# Designing a minibinder against a Bacillaceae FlgN family protein

The target, a FlgN family protein: MSIDHITVVLERLVQVHQSLLQLSLTKTELLKKGAIEEVQRILKNEQKHIQAIDKLEKERLKAVDQWAAKFGLTDDQKNVTTLLEKVEDDRERDQLEQVSTELAKVLVDLKAQENLNQELTEQSLQFVQMNLDLLSPTIEQVNYGNKRNQDDPQSKRSTFDSKA

The starting binder: MSKILKKFLKIILKFLSKYLPESIVKEIEKKFREYGGSGNLFDLLELNKDDIEYFIKENVPKEIIKEYHKFFKKFVEDQLKDIKKNSI

In silico complex, binder last:
Amino acid sequence: MSIDHITVVLERLVQVHQSLLQLSLTKTELLKKGAIEEVQRILKNEQKHIQAIDKLEKERLKAVDQWAAKFGLTDDQKNVTTLLEKVEDDRERDQLEQVSTELAKVLVDLKAQENLNQELTEQSLQFVQMNLDLLSPTIEQVNYGNKRNQDDPQSKRSTFDSKA
Amino acid sequence: MSKILKKFLKIILKFLSKYLPESIVKEIEKKFREYGGSGNLFDLLELNKDDIEYFIKENVPKEIIKEYHKFFKKFVEDQLKDIKKNSI
Repeated sequence: MSIDHITVVLERLVQVHQSLLQLSLTKTELLKKGAIEEVQRILKNEQKHIQAIDKLEKERLKAVDQWAAKFGLTDDQKNVTTLLEKVEDDRERDQLEQVSTELAKVLVDLKAQENLNQELTEQSLQFVQMNLDLLSPTIEQVNYGNKRNQDDPQSKRSTFDSKA
Repeated sequence: MSKILKKFLKIILKFLSKYLPESIVKEIEKKFREYGGSGNLFDLLELNKDDIEYFIKENVPKEIIKEYHKFFKKFVEDQLKDIKKNSI
């Protein structure tokens, strides 16, 4: 199994993660608008990308195992740093390093964007909850419907609750 | 009109027709159809606050208004459920 096969699999991983990053950027703008149907469509598309990534990661691990077998590498040596050290051809090494660097960059960007999306989701939920609470004067006491036991403010005992 | 707004409209018109004259229910339906929003949740919150609450407070008994608020809150929370759960 040649190093070029590993490089091709990594290139495909970059492409799928770049597509996820575009979906994530779109999701940010949709969350700001409260465009829930569109966000739901993004989430479904993300799941398909995750399935593709799972498949490509299995292909990458198999390709690395097959290539590494001729060097007798242990599992903890099957990493990008060791692969770059063992590749003798300069062109192949440069290609592997370039694609590995691209993958690392897109993963950092994707993580940062998804952290922002998580914060926007929580802020949107808080904004919605605040607006819903204005429809019903808040009764946060345990006696909202559950008199014998202590209730938190979010209990389902609506007979006491003026939220509706 | 978005899928969320269409679903909400179908349910709320059925609820309101029990308590409001048909002419008022048709006017509410007209406002929903003229509301050119993208179907985002913030537009629904605004439409409820500015239009639906006004008609309900003027025409529906207070006990029934409480049931409407419970329904509206549940409906909005259900729309957000998948997004909170399924973030990457």

Every structure and binding outcome here comes from computation, not measurement.

## Step 1

What is the expected binding outcome of L41M, K66D and K70R?

Prediction: Diminished binding. In the starting design, L41 of binder helix 3 rests against target I36 and shares a backbone hydrogen bond with target G34. K66 and K70, in helix 4, make no lasting contact. The variant cannot be placed reliably, and no single swap can be blamed. The starting design remains the parent.

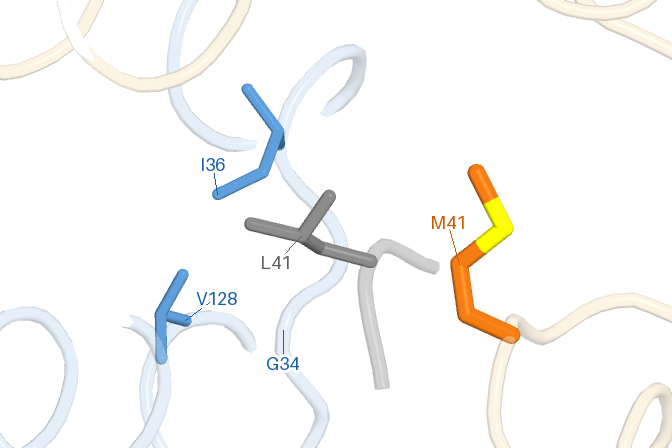
L41M overlaid on the parent's pose near target G34, I36 and V128, with the old side chain gray, the new one orange and target residues blue. In every panel, a dashed line is a polar contact in that particular model; the discussion ignores those that don't recur across predictions.

## Step 2

How does predicted affinity change with N48A?

Prediction: It rises sharply. In helix 3, N48 only grazes target L135, and alanine only grazes target L132. The binder shifts, however: its L41, L45 and I52 gain contacts with target V128, L132 and I139, respectively, while its K3 and I4 let go of the patch at target I36 and E37. Removing a polar amide may let the helix settle against this hydrophobic surface. The variant becomes the parent.

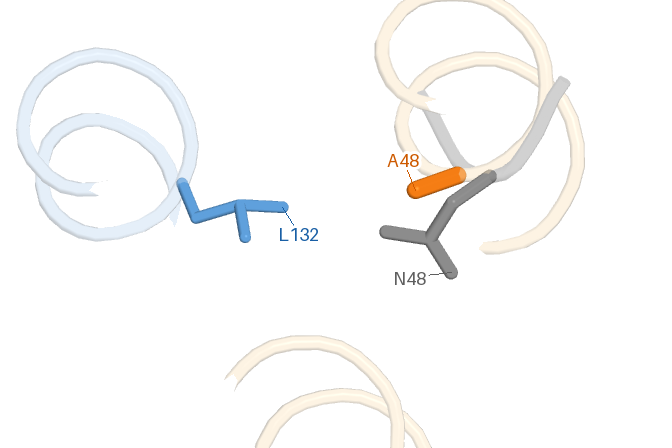
N48A near target L132, with the old binder overlaid on the new pose.

## Step 3

Is the S2V variant's predicted binding stronger or weaker?

Prediction: Weaker. S2, in the binder's opening loop, brushes target E37. Valine makes fuller contact with that glutamate, as does binder I4, so lost contacts do not explain the result. A hydroxyl may simply suit this charged neighbor better than a hydrocarbon does. The parent is kept.

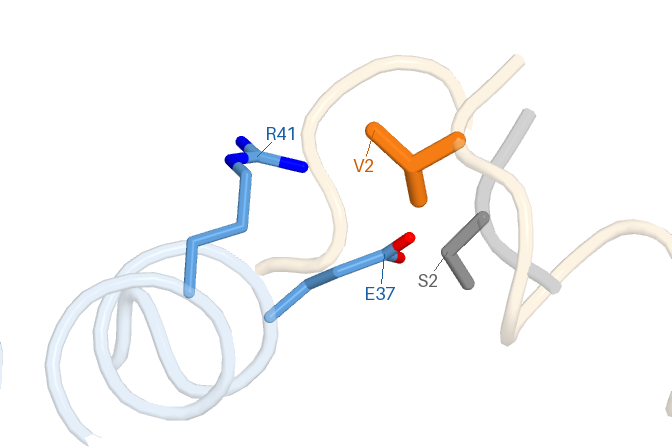
S2V beside target E37 and R41.

## Step 4

What binding outcome is expected from S2V, Q79E and I88V?

Prediction: Greatly diminished binding. In the parent, Q79 of helix 4 touches target I36 and hydrogen-bonds to target Q40, while the binder's terminal I88 nestles among target L20, E46, I50 and E114. The swaps make the first acidic and shorten the second, and no dependable pose emerges. S2V is unfavorable alone, but each swap's share here is unknown. None is kept.

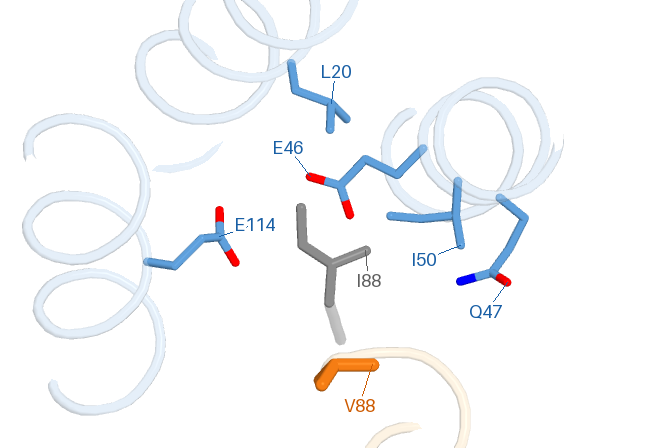
I88V overlaid on the parent's pose among target L20, E46, I50 and E114.

## Step 5

What happens to predicted affinity with E58K, K62R and V76T?

Prediction: It holds about steady. Position 58, in helix 3, makes no lasting contact with either charge. In helix 4, R62 does what lysine did, lying along target I139, E140 and V142 and hydrogen-bonding to the E140 backbone. T76, similar in shape to valine, still touches target V128 and adds a hydrogen bond to target Q129. Preserved contacts fit the even result, and the parent stays.

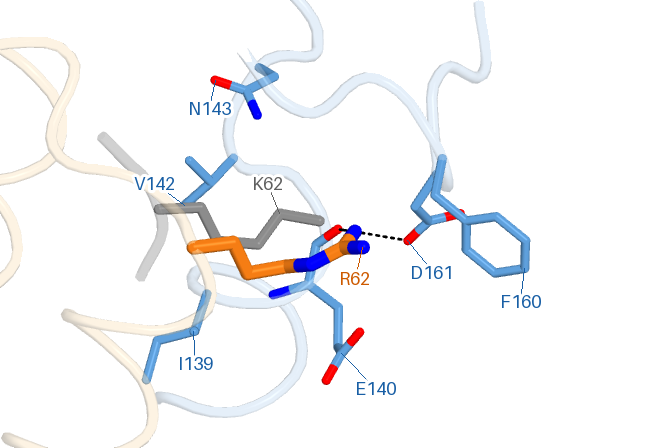
K62R beside target I139, E140 and V142.

## Step 6

Does S2D make predicted binding stronger or weaker?

Prediction: Probably weaker, though this is uncertain. Aspartate, like serine, only skims target E37, so the contacts reveal little. Repulsion between the two acids is possible. With valine also disfavored, this loop position may prefer a small, neutral, polar side chain. Serine stays.

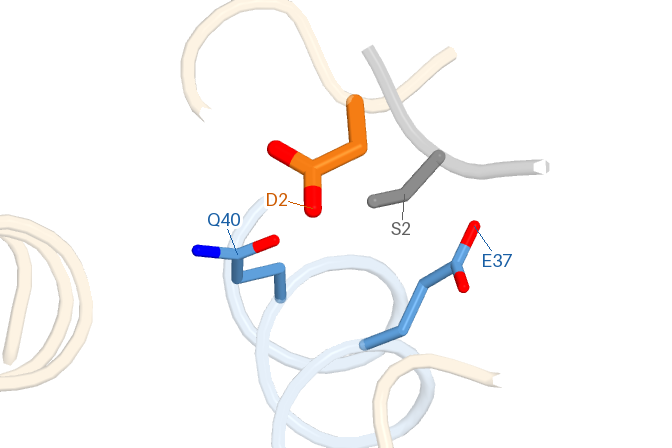
S2D near target E37 and Q40, with the old binder overlaid on the new pose.

## Step 7

What is the expected effect on binding of K49R, K62E and K66Q?

Prediction: Much diminished binding. The parent's K49, in helix 3, leans on target L135. In helix 4, K62 hydrogen-bonds to the backbone of target E140, and K66 forms a salt bridge with its side chain. The variant has no trustworthy pose. Trading two positive charges for an acid and an amide beside a glutamate is a plausible cause, though K49R may contribute. The parent is unchanged.

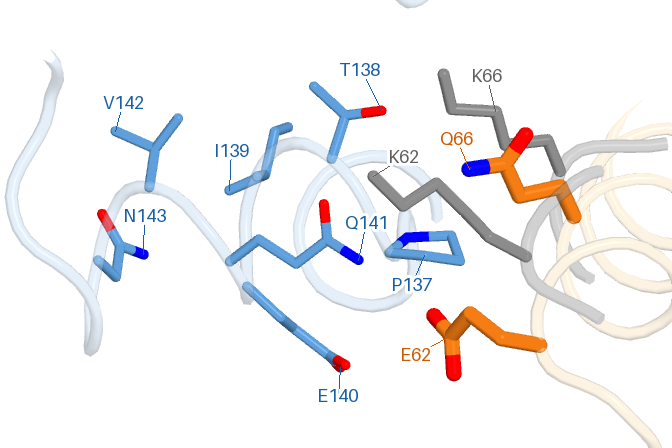
K62E and K66Q near target I139, E140 and V142.

## Step 8

How does predicted affinity respond to K62Y, I83L and I88L?

Prediction: It falls steeply. Tyrosine replaces the flexible, charged K62 beside target E140 with a rigid ring. The leucines move a branch point at two well-surrounded sites: I83 of helix 4, against target I36, V39, L43 and T121, and I88 at the binder's tip. Any of these could spoil the fit, and without a reliable pose they cannot be told apart. All are dropped.

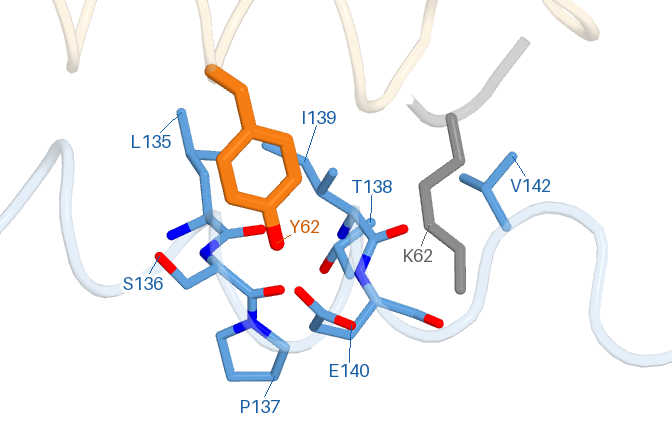
K62Y overlaid on the parent's pose near target I139, E140 and V142.

## Step 9

Stronger or weaker: which describes the K73N variant's predicted binding?

Prediction: Far weaker. K73 in helix 4 does two jobs, laying its carbon chain against target L132 and forming a salt bridge with target D133. Asparagine is short and neutral, so it likely does neither, and the complex is no longer modelled with confidence. Lysine stays.

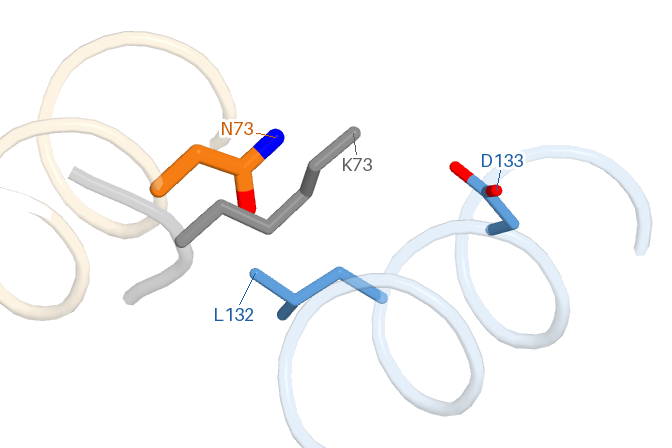
K73N beside target L132 and D133.

## Step 10

What binding outcome is expected from F42L?

Prediction: Greatly diminished binding. F42 in helix 3 lies against target K33, G34 and F127. Leucine is hydrophobic too, yet gives no dependable pose. The site appears to need the breadth of a flat ring, which can cover the glycine and meet the target's own phenylalanine. The parent is kept.

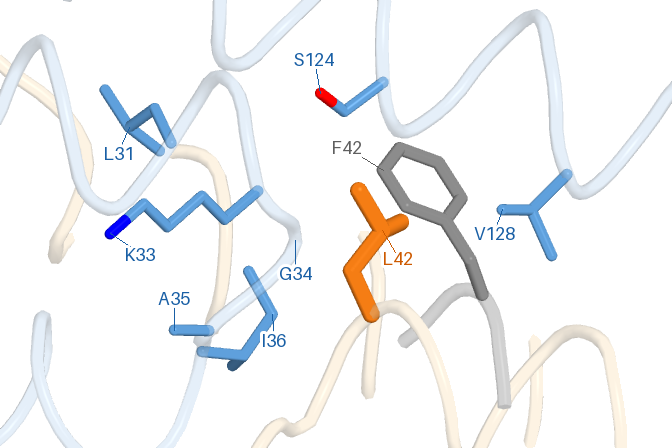
F42L overlaid on the parent's pose near target K33, G34 and V128.

## Step 11

What change in predicted affinity follows I65K?

Prediction: A large fall. I65 in helix 4 contacts target I139 and V142, whereas lysine finds no steady partner. The binder shifts, losing contacts from its I52 and I56 to that same pair, along with K62's hydrogen bond. At the other end, binder K3 and I4 regain target E37 and I36, but K3 also nears the like-charged target K44. A charge seems to disrupt the hydrophobic cluster around position 65, and the swap is discarded.

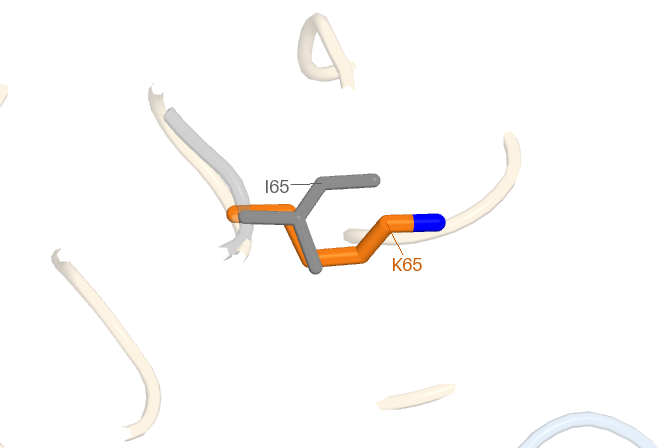
I65K with the old binder overlaid on the new pose and no target residue close enough to draw.

## Step 12

With F42K, V76L and I88V, is predicted binding stronger or weaker?

Prediction: Much weaker. Lysine replaces the ring beside target K33 and F127, leucine adds bulk next to target V128, and valine shortens the terminal side chain. No convincing pose results. Step 10 makes the loss of F42 a suspect, but the three effects are not separated here. The parent stands.

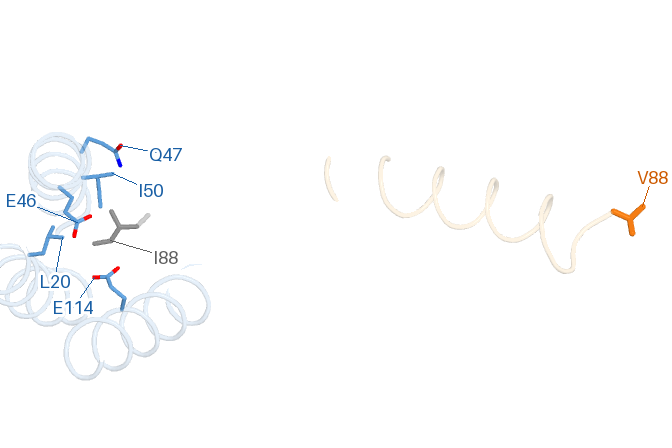
I88V overlaid on the parent's pose near target L20, E46, I50 and E114.

## Step 13

What is the expected binding outcome of K3M, I65M and H69V?

Prediction: Improved binding. In helix 1, M3 makes a backbone hydrogen bond to target E37 that the parent's K3 lacks. In helix 4, M65 preserves the hydrophobic contacts with target I139 and V142. V69 touches only target L132, giving up histidine's hydrogen bond to that residue's backbone and its contacts with target L135 and I139.

Meanwhile, binder I4 returns to target I36 and E37, and binder F72 reaches target V128. Engaging both ends of the interface at once may explain the gain, though no one swap can take the credit. This variant becomes the parent.

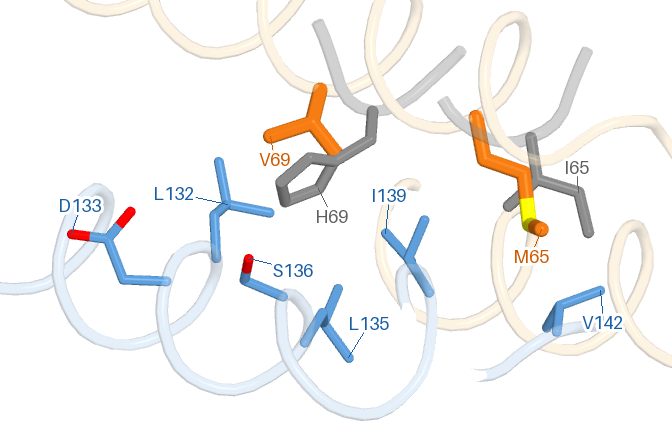
H69V and I65M near target L132, L135, I139 and V142.

## Step 14

How does predicted affinity change with S2V, Y68F and Q79E?

Prediction: It drops sharply. In this parent, S2 hydrogen-bonds to target E37, which valine's side chain cannot do. Glutamate alters the binder's hydrogen-bonding partner for target Q40, while Y68 in helix 4 has no lasting target contact to lose. As in step 4, a variant containing S2V and Q79E cannot be placed reliably, and the blame cannot be divided. The parent stays.

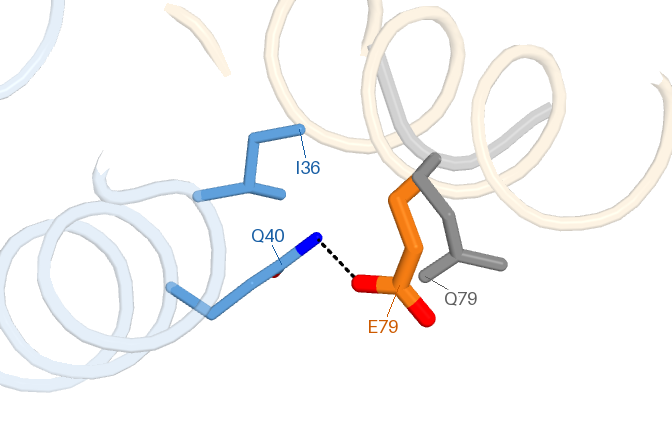
Q79E beside target I36 and Q40.

## Step 15

Do I52V, F72Y and I88V make predicted binding stronger or weaker?

Prediction: Weaker. In helix 3, V52 keeps target I139 but loses L135. In helix 4, Y72 keeps target L132 but loses V128. The terminal V88 no longer reaches target L20 or L110. Binder V69 gains target L135, while binder K84 leaves target T121. Two shorter side chains and a more polar ring seem, together, to thin the hydrophobic contact. None is carried forward.

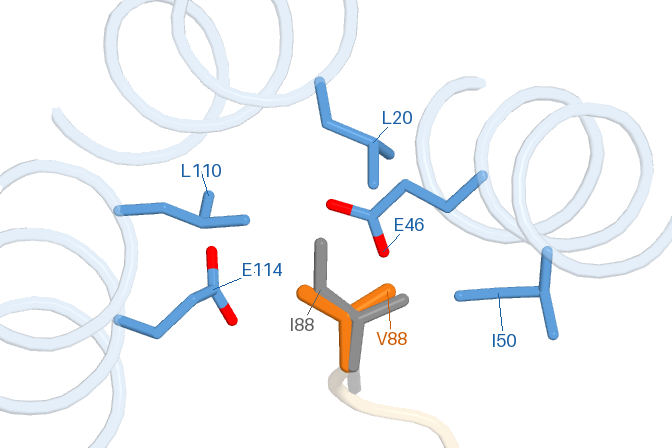
I88V among target L20, E46, I50, L110 and E114.

## Step 16

What is F42I expected to do to binding?

Prediction: Diminish it greatly. Isoleucine, like leucine, yields no reliable pose when it replaces the ring against target K33, G34 and F127. Two separate aliphatic swaps now suggest that hydrophobicity alone is not enough here. Phenylalanine stays.

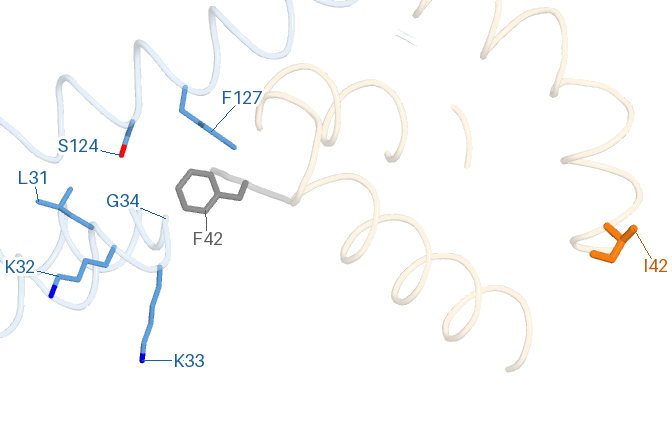
F42I overlaid on the parent's pose near target K33, G34 and F127.

## Step 17

What happens to predicted affinity with E63I?

Prediction: It falls steeply. E63 in helix 4 has no steady target contact, yet the variant cannot be confidently positioned. The contacts do not explain this. Isoleucine might disturb the binder's own helix or surface, but that is conjecture. The parent is retained.

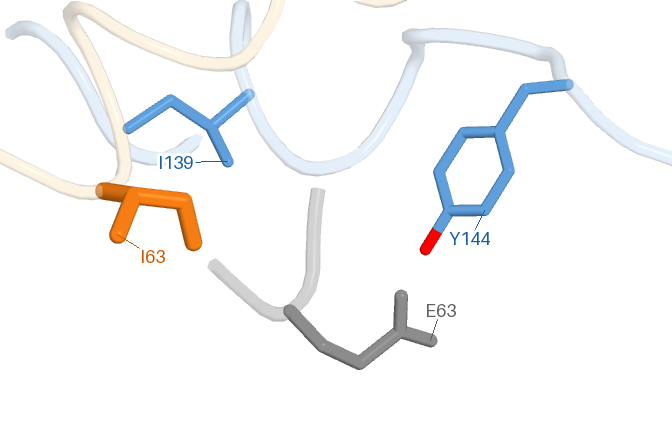
E63I overlaid on the parent's pose near target I139 and Y144.

## Step 18

Is the L45Y variant's predicted binding stronger or weaker?

Prediction: Weaker. L45 in helix 3 fits among target F127, V128, N131 and L132, and tyrosine retains only the last two. Binder L41 also loses target V128, I52 loses target L135, and K49 loses its hydrogen bond to target N131. Binder K62 gains target V142, but the bulky ring seems to prop helix 3 away from the surface. Leucine stays.

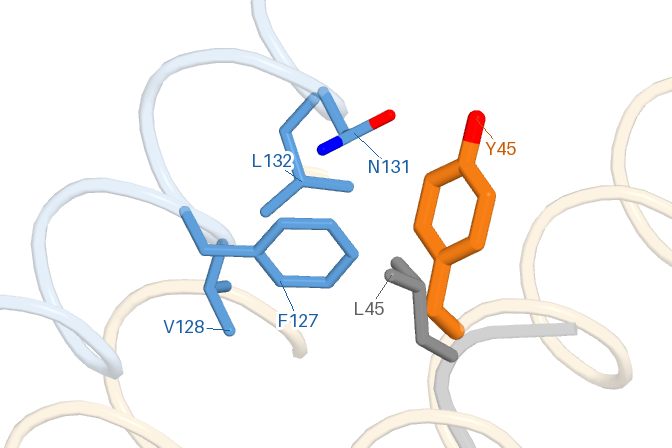
L45Y among target F127, V128, N131 and L132.

## What does this target want from a binder?

The best design comes from step 13. It carries K3M, N48A, I65M and H69V, and its predicted binding is far better than the starting design's.

Its sequence: MSMILKKFLKIILKFLSKYLPESIVKEIEKKFREYGGSGNLFDLLELAKDDIEYFIKENVPKEIMKEYVKFFKKFVEDQLKDIKKNSI

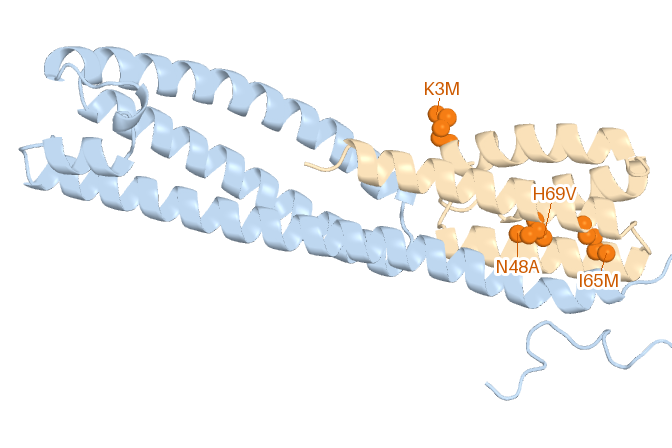
The final complex, with the target pale blue, the binder pale orange and side chains that differ from the start shown as orange spheres.

The predictions favor a long, well-fitted hydrophobic face on binder helices 3 and 4. Single swaps support an aromatic F42 against target G34 and F127, a compact L45 beside target V128 and L132, and a small alanine at 48. Position 65 appears to need a nonpolar side chain, isoleucine or methionine, for target I139 and V142. Binder L41, I52, F72, I83 and I88 extend this face, although they are changed only in combinations.

Around it, the predictions favor long, positive side chains facing the target's acids. The clearest case is K73 with target D133, while grouped swaps suggest lysine or arginine at 62 and lysine at 66 near target E140. Neutral polar S2 and Q79 supply hydrogen bonds to target E37 and Q40, with only S2 tested alone.

The models argue against aliphatic replacements at 42, tyrosine at 45, lysine at 65, asparagine at 73, and valine or probably aspartate at 2. They also caution that an added contact need not help, as S2V shows, and that a residue without steady target contact, such as E63, is not necessarily free to change.